Reshaping a nanobody against a Streptomyces protein

The target is a putative ATP/GTP binding protein from Streptomyces viridochromogenes, and the binder is a nanobody of 125 residues. All structures and changes in binding described here come from computer prediction, with nothing measured at the bench.

Target sequence: MCCAGSPPTRWHAAPDTHGGPVTRVGSGTVNDPSAKTSHEVDVAAHGEDGDGREALLGIGEAKWNDVMGAGHLERLRRIRTLLTTRGTATEATRPHCFSGAGFTDELHHLARNDPAIQLIDLTRLCHGE

Starting nanobody: EVQLVESGGGLVQPGGSLRLSCAASGFTDSYYSMAWFRQAPGKEREGVSGISVGLEITYYADSVKGRFTISSDNAKNTVYLQMNSLRPEDTAVYYCARSRRRYLFNLDPEDYDYWGKGTLVTVSS

Here is the predicted structure of the unmutated complex.
């Protein structure tokens, strides 16, 4: 009974799902001219990687009323690839999928096979992490 | 010498628009991040919008998302902030700032190395 609304704000205080300490959180748009579109990044987390260097630790999309599926993950992977190609170090960058309505079976399967993929639900945000 | 010069501030009615410009000179880097910050009377300086030139990335504070648009004109070494649907709470001195690219999506003023003098925006009836 501890969570109601505002999950992205509570995620700043949520458990460290980024693989290291987070020092900055932001959001933005990555333009994709080759696909004639742009990609929203709802959460971008910066901090230190395992070597203590400044790194992009995570990128995320949040859907509070919709079930998230493999397509949402593939967009995050596209964003990561664009950043890599453009000269950003992304070896530590973990895709994060946030949902208040859950995840498809296919997305659960993908996450079981790739430990970098983080699936975050309202229960996890609710516990103040 | 390196310099950032803001322009385009002024008095405007609520619901109106302004376009701010930040002209950069003396910089030799082939890449950079630029941002707009603002400071209202009695408040701390806060991030408004940023752009990572060369990475095709833009970012916005939640309070301005959908109303403000950042852009750049590389031929003129100028970054713009188009401000639409202005509200009284947008009243502030607006500062242009520049940083070397190290933190993407970053609107923390401590991470910006160079600052302009600011341009005043007043939104009032």
């Amino acid at each position: 009974m501890c969570c109601a609304g505002s999950p992205p704000t509570r995620w700043h205080a949520a458990p460290d799902t980024h693989g290291g300490p987070v020092t900055r959180v932001g959001s933005g748009t990555v333009n994709d001219p080759s696909a004639k579109t742009s990609h929203e990044v709802d959460v971008a987390a910066h901090g230190e990687d395992g070597d203590g260097r400044e790194a992009l630790l995570g990128i995320g999309e949040a859907k509070w009323n919709d079930v998230m599926g493999a397509g949402h993950l593939e967009r995050l992977r596209r964003i990561r690839t664009l950043l890599t190609t453009r000269g950003t170090a992304t070896e530590a960058t973990r895709p994060h999928c946030f949902s208040g309505a859950g995840f498809t079976d296919e997305l659960h399967h993908l996450a079981r096979n790739d430990p970098a993929i983080q699936l975050i639900d309202l229960t996890r945000l609710c516990h103040g992490e | 010498e390196v310099q950032l010069v803001e322009s385009g501030g002024g008095l405007v009615q609520p619901g109106g628009s302004l376009r701010l410009s930040c002209a950069a000179s003396g910089f030799t880097d082939s890449y950079y991040s630029m941002a707009w910050f603002r400071q209202a009377p009695g408040k701390e300086r806060e991030g408004v919008s940023g752009i990572s030139v060369g990475l095709e990335i833009t970012y916005y504070a939640d309070s301005v998302k959908g109303r403000f648009t950042i852009s750049s004109d590389n031929a003129k070494n100028t970054v713009y902030l188009q401000m639409n649907s202005l509200r009284p709470e947008d009243t502030a001195v607006y500062y242009c700032a520049r940083s070397r690219r190290r933190y993407l999506f970053n609107l923390d003023p401590e991470d910006y190395d160079y600052w302009g003098k600011g341009t005043l925006v007043t939104v009032s009836s």

Residues are numbered sequentially along each chain, without an antibody numbering scheme.

The starting design sits on the target mainly through CDR2 and CDR3. In CDR2, E56 and T58 form backbone-to-backbone hydrogen bonds with target strand residues N31 and T29, while L55 and I57 lean on R86 and L83 of a target helix. In CDR3, Y103 rests against target H46, F105 covers target G26, G28 and A44, and D111 forms a salt bridge with target R24. Framework K65 adds a hydrogen bond to target S27. Each candidate below makes swaps in the reference, meaning the best nanobody so far, and is judged against it.

1. With I57->V and D111->S, computed binding goes down. Valine shortens the side chain that meets target L83, and serine removes the charge that pairs with target R24. Either could matter, but the candidate has no reliable pose to inspect, and the starting design remains the reference.

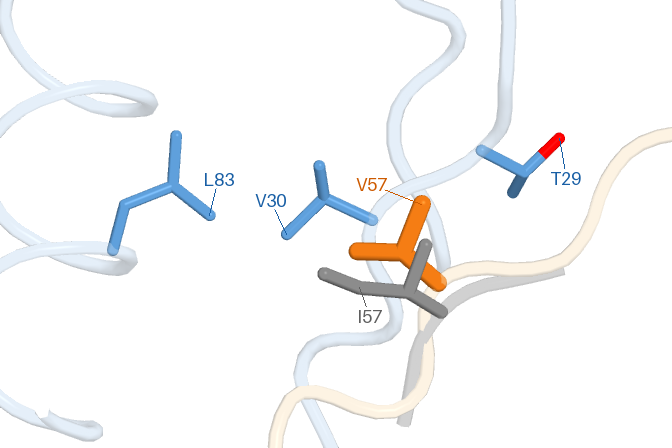
I57->V beside target T29, V30 and L83, with the old side chain gray, the new one orange and target residues blue. Throughout, dashed lines are the polar contacts of just the one model drawn; the text counts only contacts that most of the models share.

2. Y31->A in CDR1 and R102->K in CDR3 bring a predicted gain. Neither original residue has a steady contact with the target, nor does A31. K102 keeps the positive charge and just grazes target H46 and E54. Lysine may suit that acidic neighbor, but such faint contacts do not explain the gain. Both swaps enter the reference.

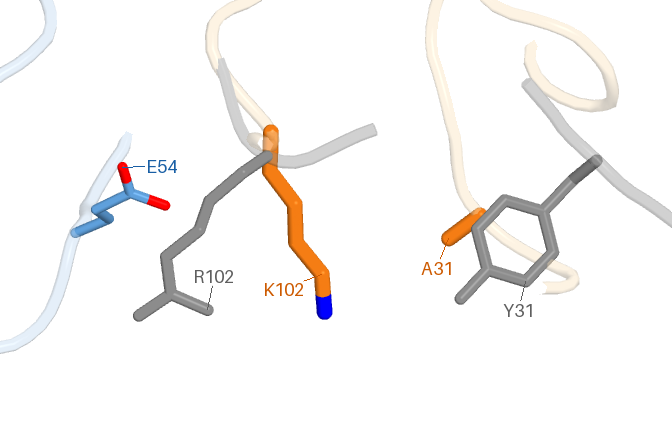
R102->K and Y31->A, shown with target E54.

3. Pairing E56->G with F105->T gives a large predicted loss. In the reference, E56 lies against target N31 and R86, and the F105 ring spreads over target G26, S27, G28, V41 and A44. Glycine may loosen the backbone pairing with target N31, and threonine offers less nonpolar surface. The candidate cannot be placed with confidence, so both ideas remain conjecture.

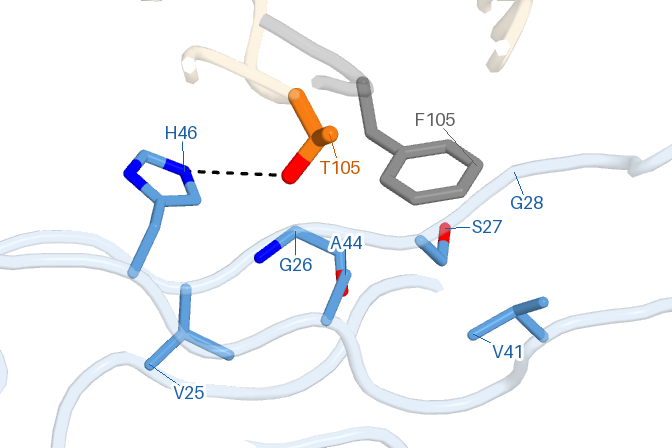
F105->T among target G26, S27, G28, V41 and A44.

4. M34->T, R101->Y and F105->T together are predicted to be helpful. Position 34 in CDR1 has no steady target contact before or after. R101 holds a positive charge close to target R24, whereas Y101 nestles against target R24, H46 and E54, plausibly trading repulsion for packing. T105 covers less than phenylalanine but hydrogen-bonds to the backbone of target S27.

CDR2 shifts too: L55 reaches target T88, I57 moves from target L83 to G28, and E56 gains a salt bridge with target R86 while losing its backbone pairing with target N31. All three swaps are carried forward. F105->T has now appeared in both a loss and a gain, a reminder that a group's result cannot be assigned to one member.

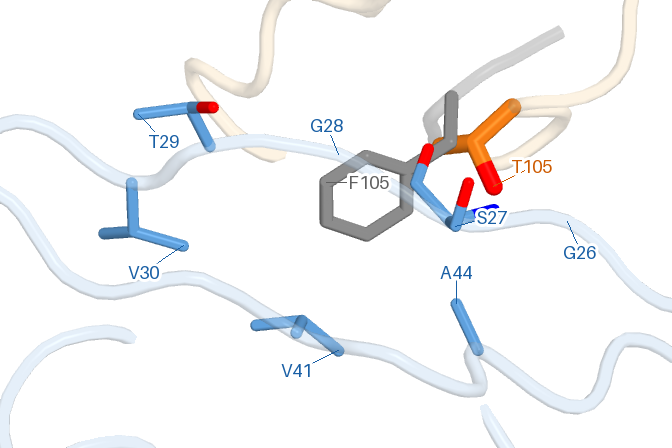
F105->T alongside target G26, S27, G28 and A44.

5. Computed binding falls sharply with R100->S, Y101->W and Y103->L. S100 removes another positive charge near target R24. W101 still meets target R24 and E54 but exchanges H46 for E48. L103 keeps a backbone hydrogen bond to target E54 and adds contacts with target H46 and L56, yet loses the tyrosine's reach to target T88. That lost reach may matter, though the contacts do not clearly account for so large a drop.

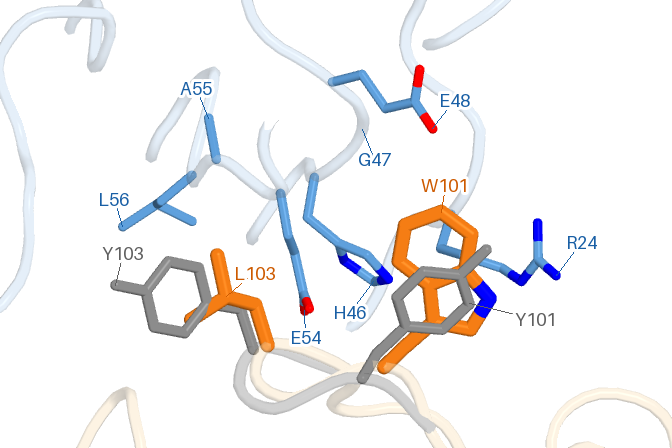
Y103->L and Y101->W with target R24, H46, E48, E54 and L56.

6. L55->D, Y101->Q and T105->V are predicted to be very harmful, and no dependable pose emerges. Aspartate puts a charge where leucine lies against target L56 and T88. Glutamine gives up the ring that meets target R24, H46 and E54. Valine resembles threonine in shape but has no hydroxyl to offer the backbone of target S27. Any of these could contribute.

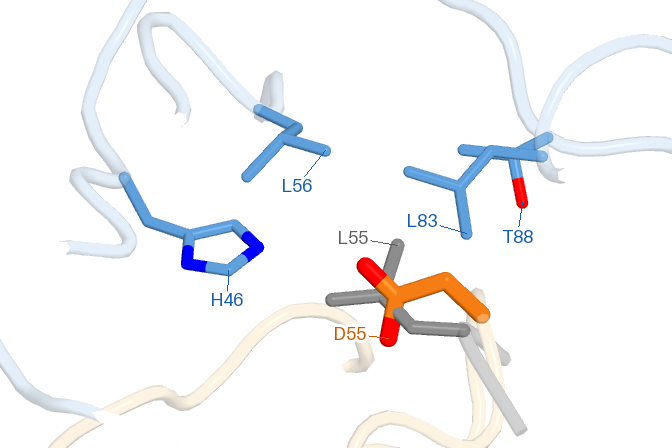
L55->D near target H46, L56, L83 and T88.

7. With S33->N, L104->Q and P109->E, computed binding goes up. Positions 33 in CDR1 and 109 in CDR3 make no lasting target contact in either form, and Q104 only brushes target R24, which leucine packs against. The new contacts arise next door: Y103 gains a backbone hydrogen bond to target R24, and T105 meets target A44 and hydrogen-bonds to target H46, giving up a bond to target S27.

Binder Y101 leaves target H46, and binder R100 no longer sits near the like charge of target R24. The swaps may therefore act indirectly, by letting CDR3 settle differently. This candidate becomes the reference.

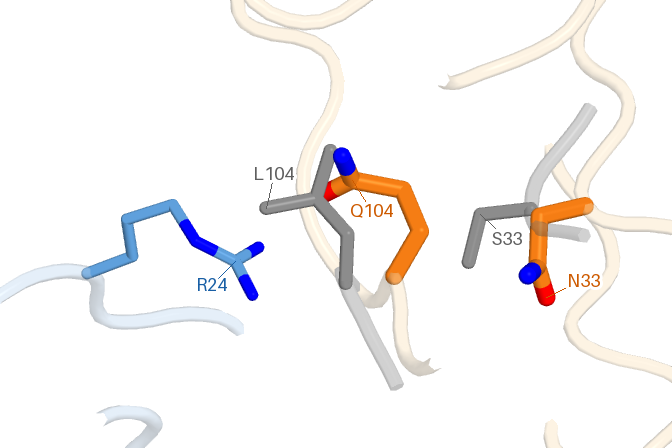
L104->Q and S33->N, shown with target R24.

8. Q104->I and T105->F produce a predicted loss. I104 packs against target R24 and H46. F105 keeps the backbone pairing with target S27 but lacks threonine's hydrogen bond to target H46. Elsewhere, Y103 loses its bond to target R24, and E56 trades its salt bridge with target R86 for backbone bonds to target N31. Added hydrophobic bulk seems not to repay the polar contacts it displaces.

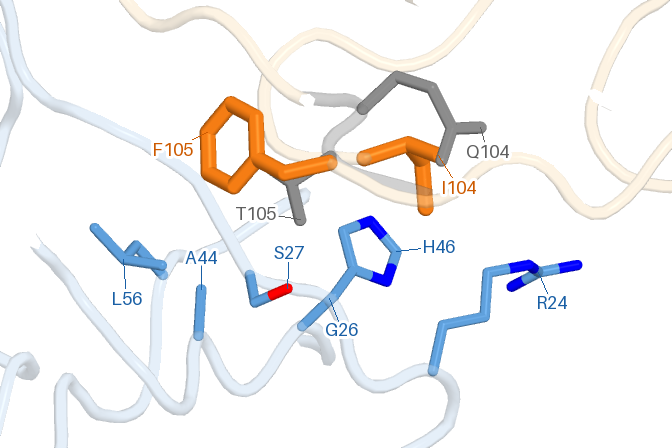
T105->F and Q104->I beside target R24, S27, A44 and H46.

9. Restoring two starting residues, through Y101->R and T105->F, sends computed binding far down. The pose is uncertain, but arginine would return a positive charge to the neighborhood of target R24, and phenylalanine again removes the hydroxyl near target H46. The steeper fall than in candidate 8 points toward position 101, although the two candidates also differ at 104.

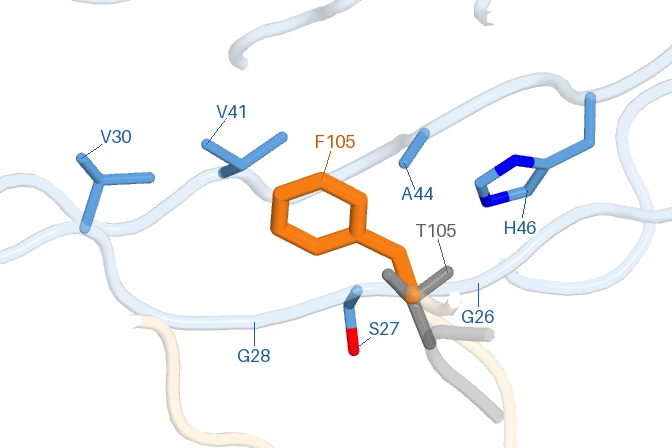
T105->F with target G26, S27, V41, A44 and H46.

10. L55->I, Y103->R and T105->R lead to a large predicted loss, with no trustworthy placement. Isoleucine changes the branching next to target T88. In the reference, Y103 lies across target E54, A55 and T88, and T105 fits against target G26, A44 and H46. Long, charged arginines probably fit these surfaces poorly, and both add positive charge to a loop that faces target R24.

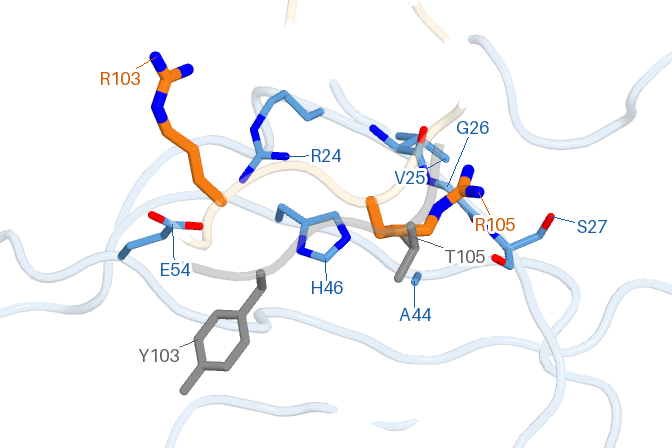
Y103->R and T105->R laid onto the reference pose, near target R24, G26, H46 and E54.

11. The combination of L55->M, E56->W and Y103->S is predicted to do serious harm. Methionine brings a more flexible chain to target T88, tryptophan cannot form the salt bridge with target R86, and serine is too small to span target E54, A55 and T88. Both loops may be weakened at once, though the model finds no convincing pose to confirm it.

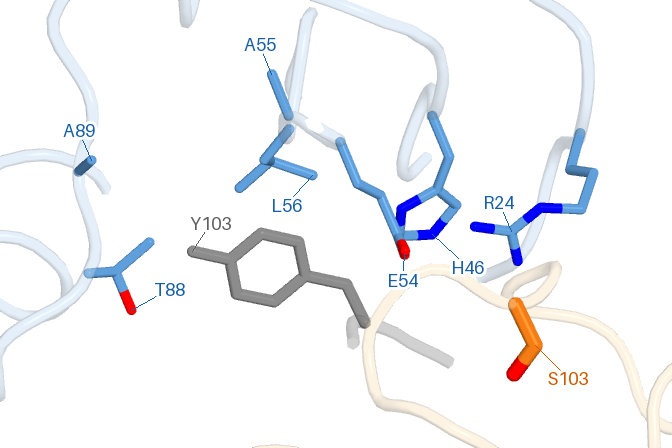
Y103->S overlaid on the reference pose, with target R24, E54, A55 and T88.

12. Computed binding drops steeply after T58->A, Y101->N and K102->R, and the placement becomes unreliable. T58 and K102 make backbone hydrogen bonds with target T29 and E54 respectively, which other side chains could in principle preserve. Losing the Y101 ring against target R24 and E54 is an appealing explanation, but this candidate does not isolate it.

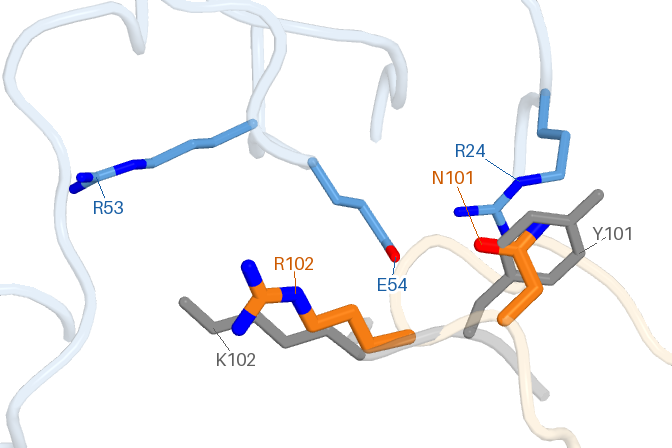
K102->R and Y101->N superimposed on the reference pose, beside target R24, R53 and E54.

13. Y101->G with T105->P yields a heavy predicted loss and no well-defined pose. Glycine leaves no side chain to lay against target R24 and E54. Proline lacks both a hydroxyl and a backbone NH, which could disrupt the bonds that T105 makes with target H46 and S27. Both residues are also likely to alter the shape of CDR3.

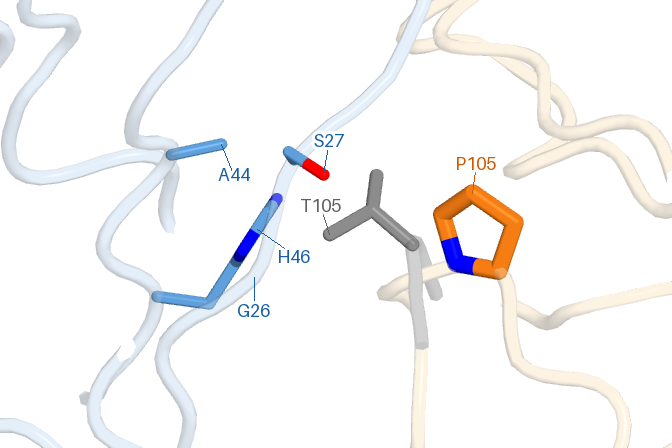
T105->P next to target G26, S27, A44 and H46.

14. L55->I, K102->R and Y103->F are predicted to be strongly harmful, although each is chemically conservative. I55 still touches target T88, and R102 retains the contacts with target E54. F103 keeps its backbone bonds but, without the hydroxyl, no longer reaches target T88. Binder D111 also loses its salt bridge with target R24. These losses may explain the result, and the first echoes candidate 5.

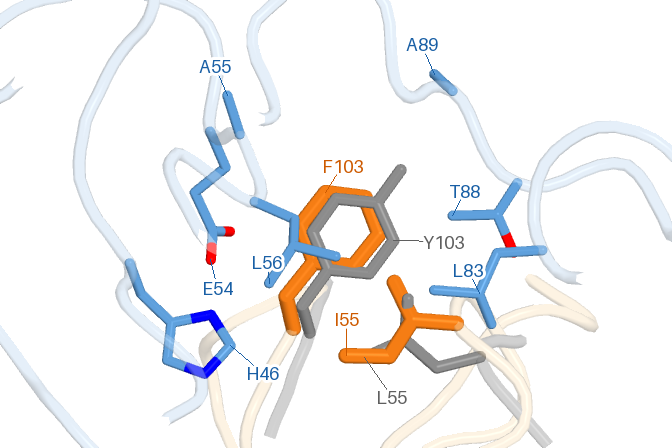
Y103->F and L55->I among target E54, A55, L56 and T88.

15. With T58->N, Y59->N and Y103->W, computed binding goes down by a wide margin. In the reference, T58 pairs with the backbone of target T29, and Y59 only skims target S27 and G28. Asparagine favors strand geometry less than threonine does, and tryptophan may be too broad for the tyrosine's place against target E54, A55 and T88. Without a credible pose, the cause stays open.

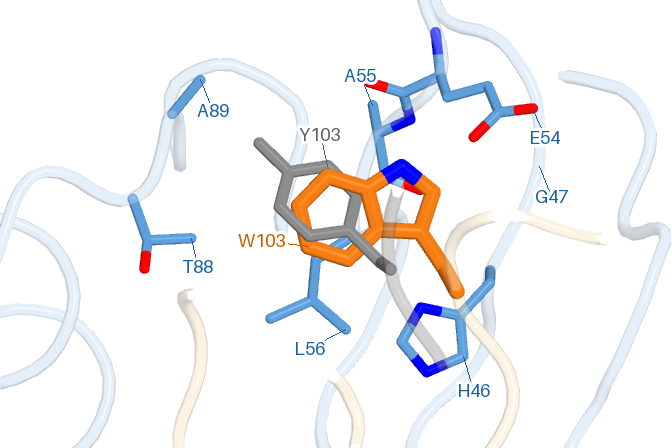
Y103->W near target H46, E54, A55 and T88.

The best design overall is candidate 7, which carries Y31->A, S33->N, M34->T, R101->Y, R102->K, L104->Q, F105->T and P109->E. Its predicted binding is far better than that of the starting design, and its interface is modelled with moderate confidence.

Final nanobody: EVQLVESGGGLVQPGGSLRLSCAASGFTDSAYNTAWFRQAPGKEREGVSGISVGLEITYYADSVKGRFTISSDNAKNTVYLQMNSLRPEDTAVYYCARSRYKYQTNLDEEDYDYWGKGTLVTVSS

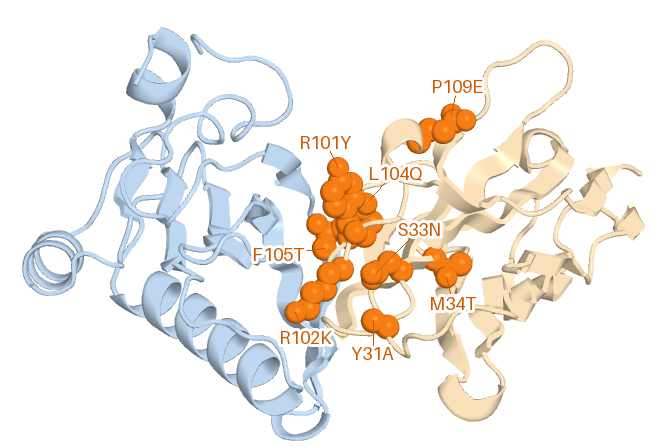
The whole final complex, with the target pale blue, the binder pale orange and side chains that differ from the start as orange spheres.

For this target, the predictions favor a CDR3 that combines aromatic packing with well-placed hydrogen bonds. They favor tyrosine at binder position 101 against target R24 and E54, lysine at 102 beside target E54, and tyrosine at 103 reaching across target E54 and A55 to T88. At 105 they favor a small, polar threonine, which pairs with the backbone of target S27 and bonds to target H46. Binder N106 adds a hydrogen bond to the backbone of target V25.

Acidic residues at binder positions 56 and 111 complement target R86 and R24. In CDR2, nonpolar L55 covers target T88 and I57 covers target G28 and V30, while G54 and T58 make backbone hydrogen bonds with target T88 and T29.

The predictions disfavor designs with a positive charge or a small side chain at binder position 101, any tested replacement for Y103, a bulky residue or proline in place of T105, or the removal of either acidic anchor. Because the swaps come in groups, each of these preferences is an inference from combinations.